Substitutions in a minibinder against a Mut7-C RNase domain

The target was a bacterial Mut7-C RNase domain-containing protein.

Target sequence: MTDIKAKFIVDGMLGKLARWLRIFGFDTEYFSGKDKYFLLWKARKEGRIILTRDHNLFIQNQDICIFIKSEDLKHQVRQIKKDVGIVFDNDLFFSRCNVCNSILEHKNLSDVIDNIPEYVARTHKDFSYCRSCGRIYWRGTHYERMLKFIESIQSDED

Starting binder sequence: QPYWNAFRKLPEDASEEEALENALETYGLDEEALSPEEKEELIDGSRQYARDPRPLDRAVRRILSR

Predicted complex (target, then binder):
Amino acid sequence: MTDIKAKFIVDGMLGKLARWLRIFGFDTEYFSGKDKYFLLWKARKEGRIILTRDHNLFIQNQDICIFIKSEDLKHQVRQIKKDVGIVFDNDLFFSRCNVCNSILEHKNLSDVIDNIPEYVARTHKDFSYCRSCGRIYWRGTHYERMLKFIESIQSDED
Amino acid sequence: QPYWNAFRKLPEDASEEEALENALETYGLDEEALSPEEKEELIDGSRQYARDPRPLDRAVRRILSR
């Protein structure tokens, strides 16, 4: 499988997909507007693949659009993996802010202790920080389930 | 269910939606399981956290202890 560093832009019907692609470490923009000419211009200017459930947009722009067939997130990610040839890299998981798409910086507890709730500070010691929006991230209680979900995507071959 | 959590300090004039989302992401809370009164406490706590963290901490402790 070829390692491709694809960039994406996702229309407003696919917000969950955009967040997950960012969690996987892919540069993914989210477009919530209605101006599809602006969407097309931005995608072409930045070299982004458009992910959409708008059939007319896809038909008219097949060179840069992928029509996302399923409403189910797992099937959406499988389709992208197959159609684009992306490879998941565990080292890139949680490397991007899932809200603003910026690259995250690693932080120790001492770096963030004055900026997080006491409950969080007592139970976690590794954090990530978004310089763009100020969000501080840490692993949730279901992190191991996320790893299994990703594994299940990779093991189902079509 | 959250696979990771997030927090940021908000300005005191943050929207109610933003303030609530911030609290939900921090603690992995389910909005549908919260009463209107609990949501208001989380919103108020999240908005004033930079000045005083105690209102948010108290609201969360009450919710998690019920």

All structures and binding effects described here were predicted by computation, and none was measured.

The first trial made P2M, N5I and F7Y in the starting design, and the modelled interface deteriorated. In the parent, P2 grazed the target's G140–H142 loop, while N5 and F7, on the binder's strand, formed backbone hydrogen bonds with target W138 and I136. The variant could not be placed reliably, so its contacts offered no explanation.

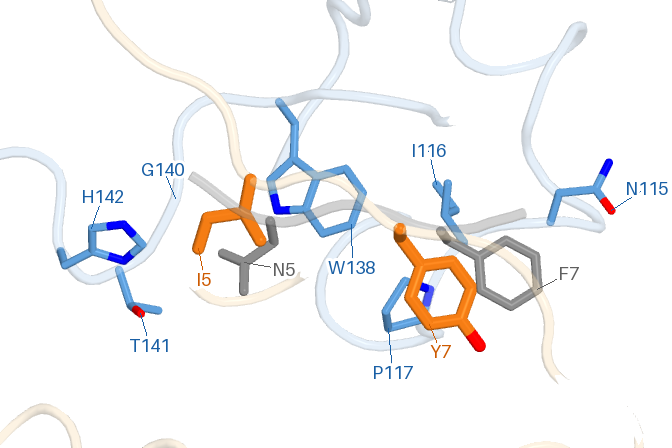
F7Y and N5I near target P117 and W138, with old side chains in gray, new ones in orange and target residues in blue. Throughout, dashed lines are the polar contacts of just the one model drawn; some don't hold up in repeat predictions, and the text doesn't count them.

With Q1T and A6L, in the second trial, predicted affinity decreased. The binder's terminal Q1 had hydrogen-bonded to target H142, and A6 had rested against target Y137. Threonine has less reach than glutamine, and leucine needs more room than alanine, but with the pose uncertain neither effect could be established.

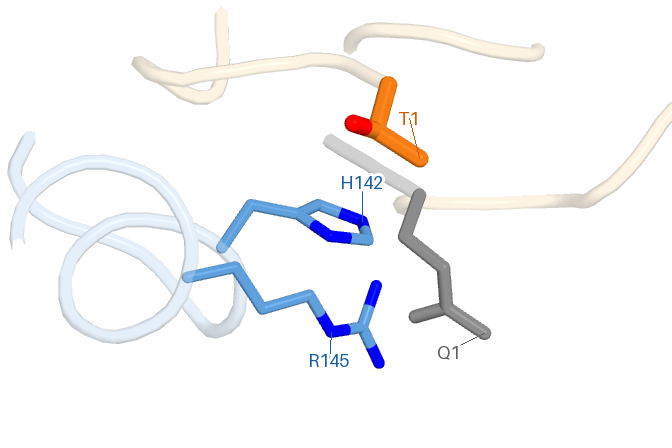
Q1T beside target H142 and R145.

The third trial paired K9L with Y49A, and computed binding went down. K9, in the loop after the binder's strand, had hydrogen-bonded to target N115 and the backbone of D114. Y49, in the second helix, had covered target P117. No dependable pose emerged, though losing a hydrogen-bond donor and an aromatic ring together could plausibly have been costly.

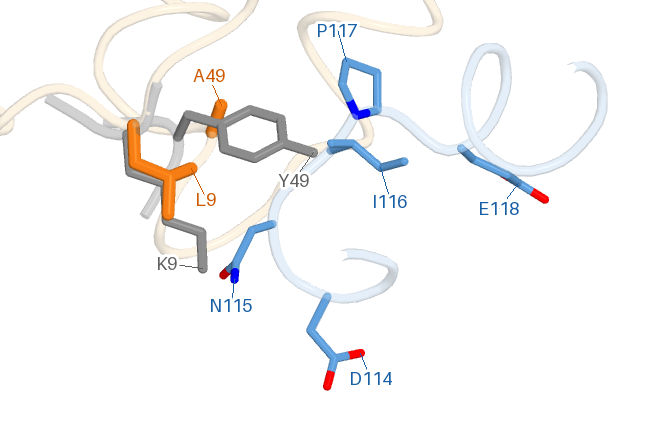
K9L and Y49A near target D114, N115 and P117.

Q1Y and N5F made up the fourth trial, and this variant was predicted to bind more weakly. Aromatic rings replaced the amides that had touched target H142 and W138. A ring offers more surface, but only helps where it fits, and the model did not settle where these would lie.

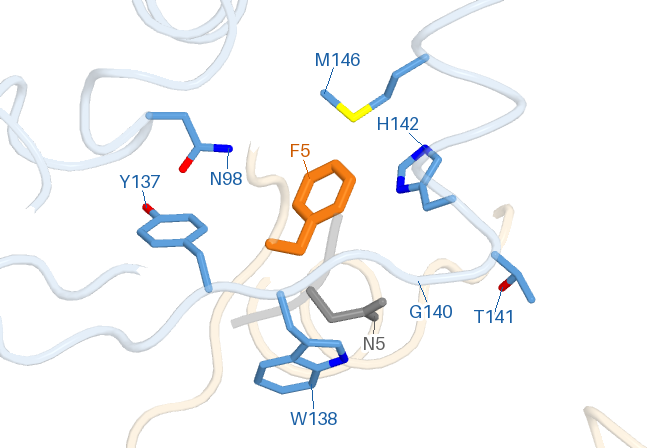
N5F among target residues including Y137, W138 and G140.

The fifth trial introduced N5W, A6W and R8W, and the modelled interface deteriorated. The original residues had lain against target W138, Y137 and R135, respectively. Replacing the binder's R8 removed a positive charge close to another, but so much bulk along one short stretch may have been hard to accommodate. The binding arrangement remained unresolved.

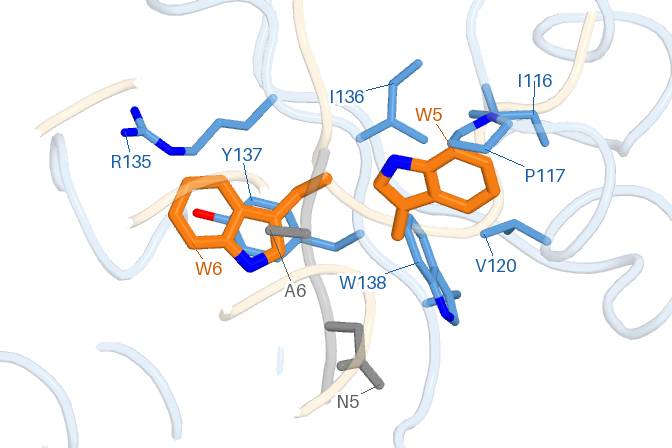
N5W and A6W, laid onto the parent's pose, near target Y137 and W138.

In the sixth trial, E25R and Y49D, predicted affinity decreased. E25, in the binder's first helix, had formed a salt bridge with target R19, which an arginine would be expected to repel. Aspartate at binder position 49 also offered little nonpolar surface to target P117. Both explanations were inferences, since the variant had no trustworthy pose.

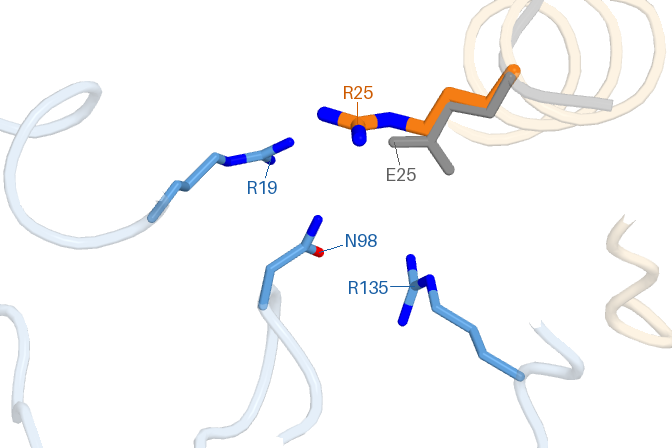
E25R, laid onto the parent's pose, near target R19 and R135.

The seventh trial combined A6L and F7Y, and computed binding went down. The binder's A6 had touched target Y137, and F7 had nestled among target N115, I116, P117 and W138. Again the placement was unclear. Both variants containing A6L had now fallen behind, although neither tested it alone.

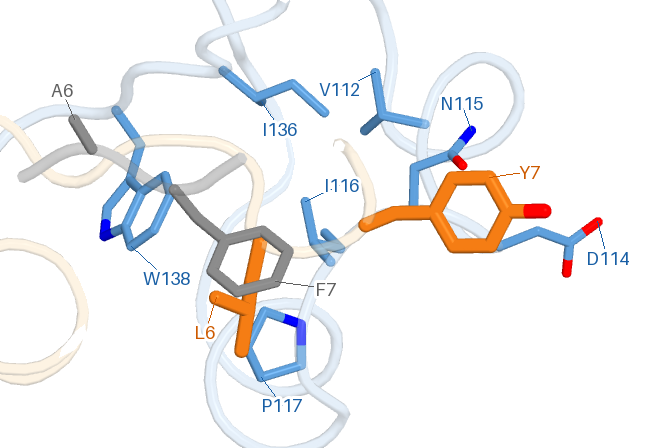
F7Y and A6L, laid onto the parent's pose, near target I116, P117 and W138.

P2I, W4F and N5Y followed in the eighth trial, giving a design predicted to bind more weakly. In the parent's strand, W4 had spanned target F94, L104, Y137 and R139, while N5 met W138 and the preceding P2 made only slight contact. Phenylalanine might have covered less of that broad patch, but no reliable complex was available to show it.

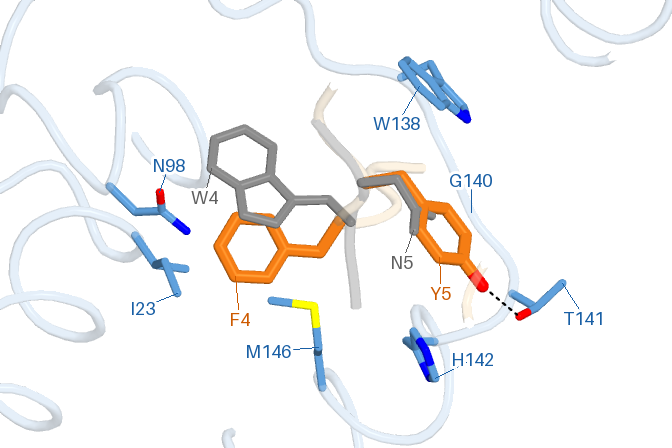
W4F and N5Y near target N98, W138 and M146.

The ninth trial brought Q1S, W4Q and D57H, and predicted affinity decreased sharply. D57, in the binder's third helix, had no lasting contact with the target, and serine shortened the side chain that had reached target H142. Trading the binder's W4 for a smaller, polar residue seemed the likeliest cost, though the pose was uncertain. The starting design remained the parent.

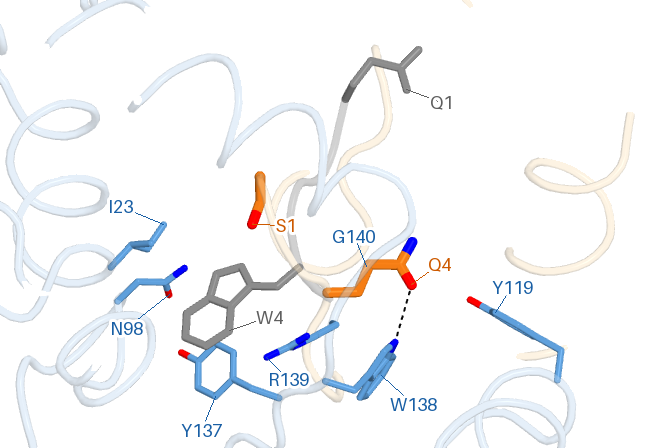
W4Q and Q1S near target Y137, W138 and R139.

The tenth trial made N5I, F7Y and A50F, and the modelled interface improved greatly. In the binder's second helix, A50 had made no steady contact, whereas F50 reached target I116 and P117, a nonpolar surface well suited to a phenyl ring. The binder's I5 kept the backbone bond to target W138 and added contact with G140; its branched side chain is also a natural fit for a strand. Y7 kept the backbone bond to target I136 and still lay against P117 and W138, but not N115 or I116.

Elsewhere, binder N22 gained hydrogen bonds to target R135, and the backbone of binder E25 gained one to target R19. The binder's Q1 let go of target H142, and its W4 lost target L104. Because N5I and F7Y had also appeared in the first trial, A50F was a tempting explanation, but that trial included P2M, so the comparison did not isolate it. All three substitutions passed into the new parent.

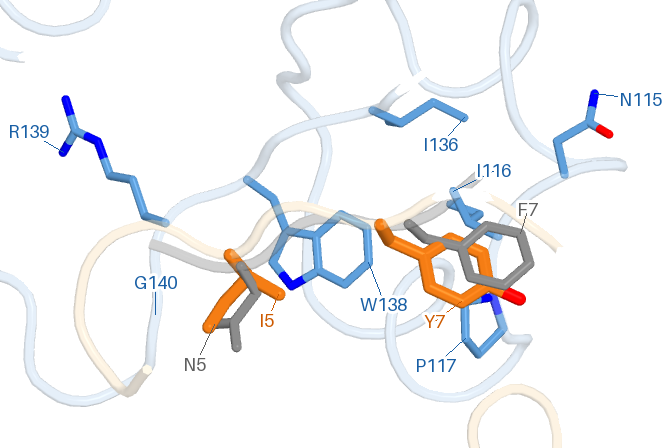
F7Y and N5I near target P117, I136, W138 and G140.

With P2M and Y3E, in the eleventh trial, computed binding went up. In this parent, P2 had made backbone hydrogen bonds with target T141 and H142, whereas M2 had no persistent contact. Those partners passed to the binder's E3, whose side chain hydrogen-bonded to their backbone. A carboxylate suits such a site because it can accept bonds from exposed backbone NH groups. Like Y3, E3 paired with the target's G140 backbone and touched H142 and M146, though contact with R145 was gone. Binder W4 also gained target S128. The pair was carried forward, with neither substitution's share established.

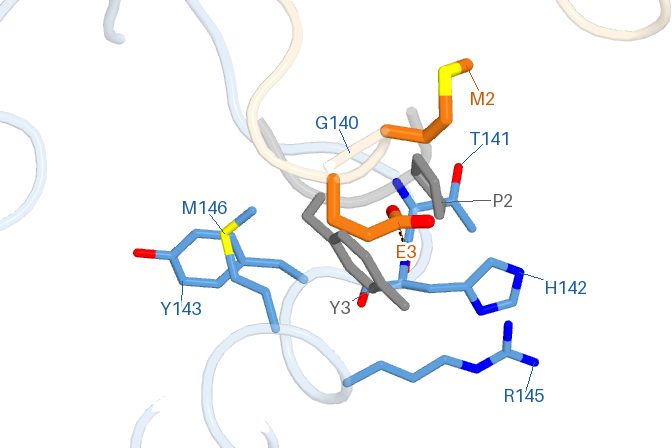
Y3E and P2M beside target G140, T141, H142 and M146.

The twelfth trial applied E3Q, A6P and G28L, and the modelled interface deteriorated markedly. Q3 still touched target H142 and M146 but lost the hydrogen bonds to G140, T141 and H142. P6 added target V99 and R135 to the existing contact with Y137, yet the binder's neighbouring I5 lost its backbone bond to target W138 and its contacts with W138 and G140. Proline constrains the backbone and may have distorted the strand.

In a binder loop, L28 leaned on target K16 and R19, where glycine had only brushed R19, and the backbone of binder W4 found target N98. These additions apparently could not make up for the disrupted pairing.

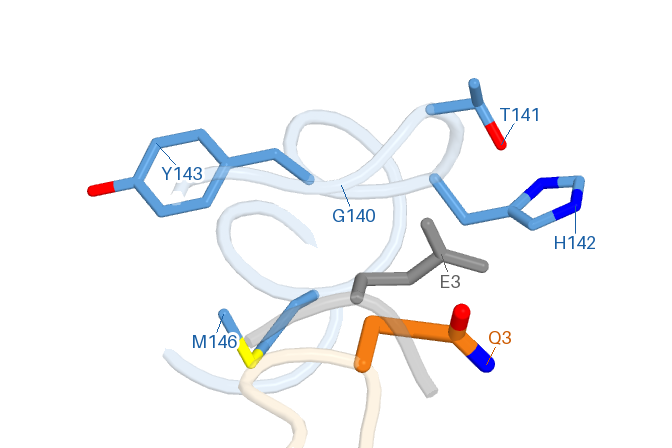
E3Q beside target G140, T141 and H142.

W4F and Y49W came next, in the thirteenth trial, and the variant was predicted to bind much more weakly. The parent's W4 had contacted target F94, S128, Y137, W138, R139 and M146, and its Y49 had rested on target P117. Shrinking one ring and enlarging the other may have spoiled either fit; the model gave no firm pose to distinguish them.

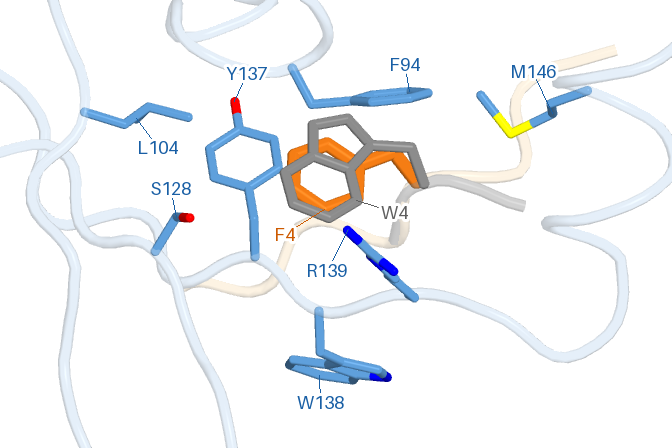
W4F among target F94, Y137, R139 and M146.

For the fourteenth trial, I5L, L24V and Y49L, predicted affinity decreased steeply. I5 had sat against target W138 and G140, L24 in the first helix had only skimmed target R19, and Y49 had met target P117. All the replacements were hydrophobic, which suggested that shape or the binder's own folding mattered too. Without a reliable placement, the cause stayed open.

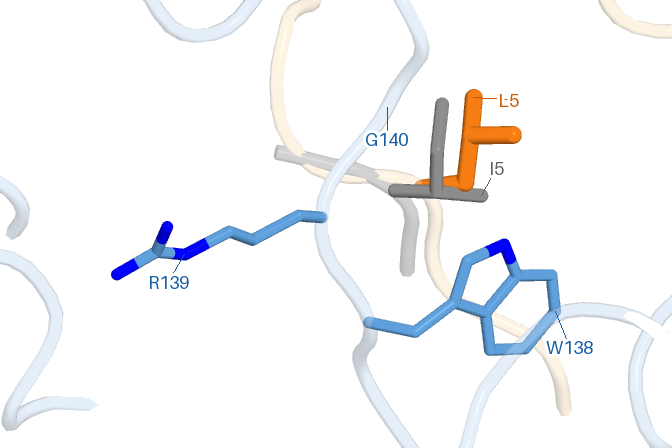
I5L beside target W138, R139 and G140.

The fifteenth trial made E3V, N22S and P53L, and computed binding went down a long way. Valine could not reproduce the side-chain bonds from E3 to the target's T141 and H142 backbone. Serine shortened N22, the first helix's link to target R135, and leucine replaced the third helix's P53, which had touched target Y119. Any of these might have contributed, as the pose was undetermined.

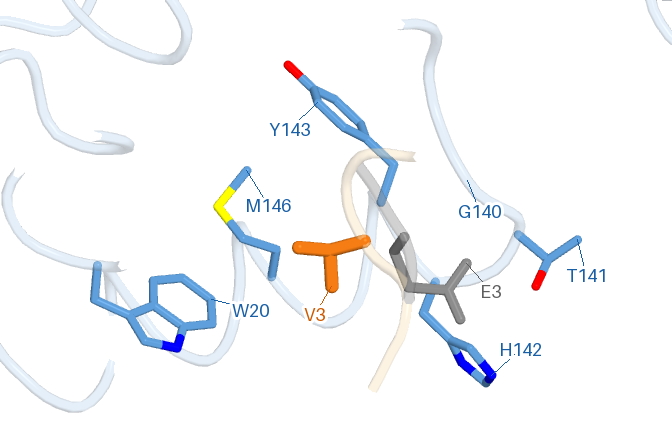
E3V near target T141, H142 and M146.

Y7I and K9H, in the sixteenth trial, gave a design predicted to bind far more weakly. The parent's Y7 had lain among target I116, P117 and W138, and its K9 had hydrogen-bonded to the target's D114 backbone. Isoleucine lacks a flat ring and histidine lacks lysine's reach, both plausible costs, though the model could not position this variant with confidence.

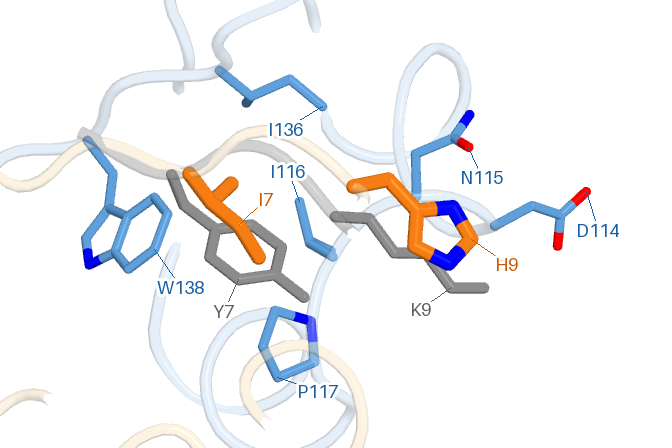
Y7I and K9H near target D114, P117 and W138.

The seventeenth trial combined Y7W with E25Q, and the modelled interface deteriorated substantially. W7 kept its backbone bond to target I136 and its contacts with P117 and W138, and gained a hydrogen bond to the N115 backbone, but lost I116. Q25 retained the backbone bond to target R19 but, being neutral, lost the salt bridge that E25 made with target R135 in this parent. Binder E3 also lost its bond to target T141. The new hydrogen bond seemingly did not offset these losses.

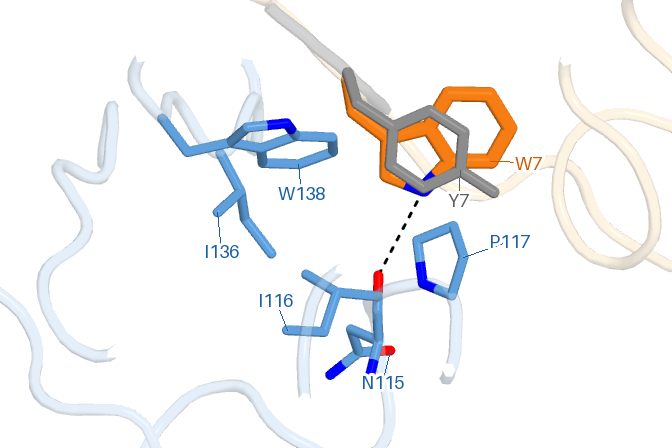
Y7W among target N115, I116, P117 and W138.

The best design was therefore the one from the eleventh trial, carrying P2M, Y3E, N5I, F7Y and A50F. It had a confidently modelled interface and was predicted to bind far more tightly than the starting design.

Final binder sequence: QMEWIAYRKLPEDASEEEALENALETYGLDEEALSPEEKEELIDGSRQYFRDPRPLDRAVRRILSR

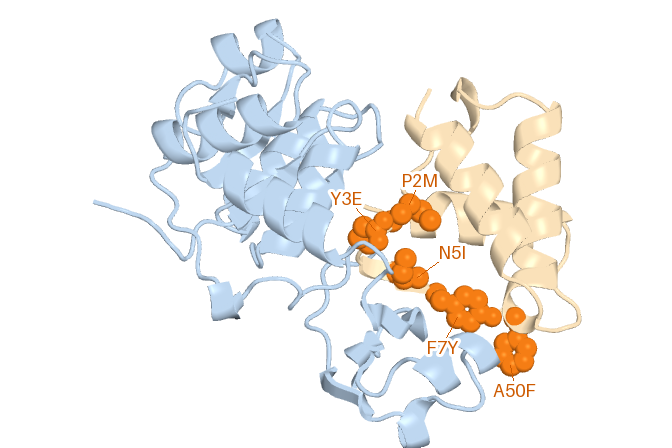
The final complex, with the target in pale blue, the binder in pale orange and side chains that differ from the start as orange spheres.

Since every trial changed several residues, the preferences at individual positions remained inferences. The predictions favored a binder whose residues 3, 5 and 7 paired backbone to backbone with target G140, W138 and I136. Along that stretch they favored glutamate at 3 for the target's T141–H142 backbone, tryptophan at 4 for the broad patch around F94 and Y137, isoleucine at 5, a small alanine at 6 and tyrosine at 7. Around target I116 and P117, the favored binder supplied the aromatic rings of Y49 and F50. Its polar contacts came from K9, reaching target D114, and from N22, E25 and T26, gathered around target R19 and R135.

The predictions disfavored combinations that put proline or bulk at binder position 6, shrank W4, replaced Y49 or removed the negative charge at 25. Extra contacts did not raise predicted affinity when the strand pairing or the polar links around it were lost.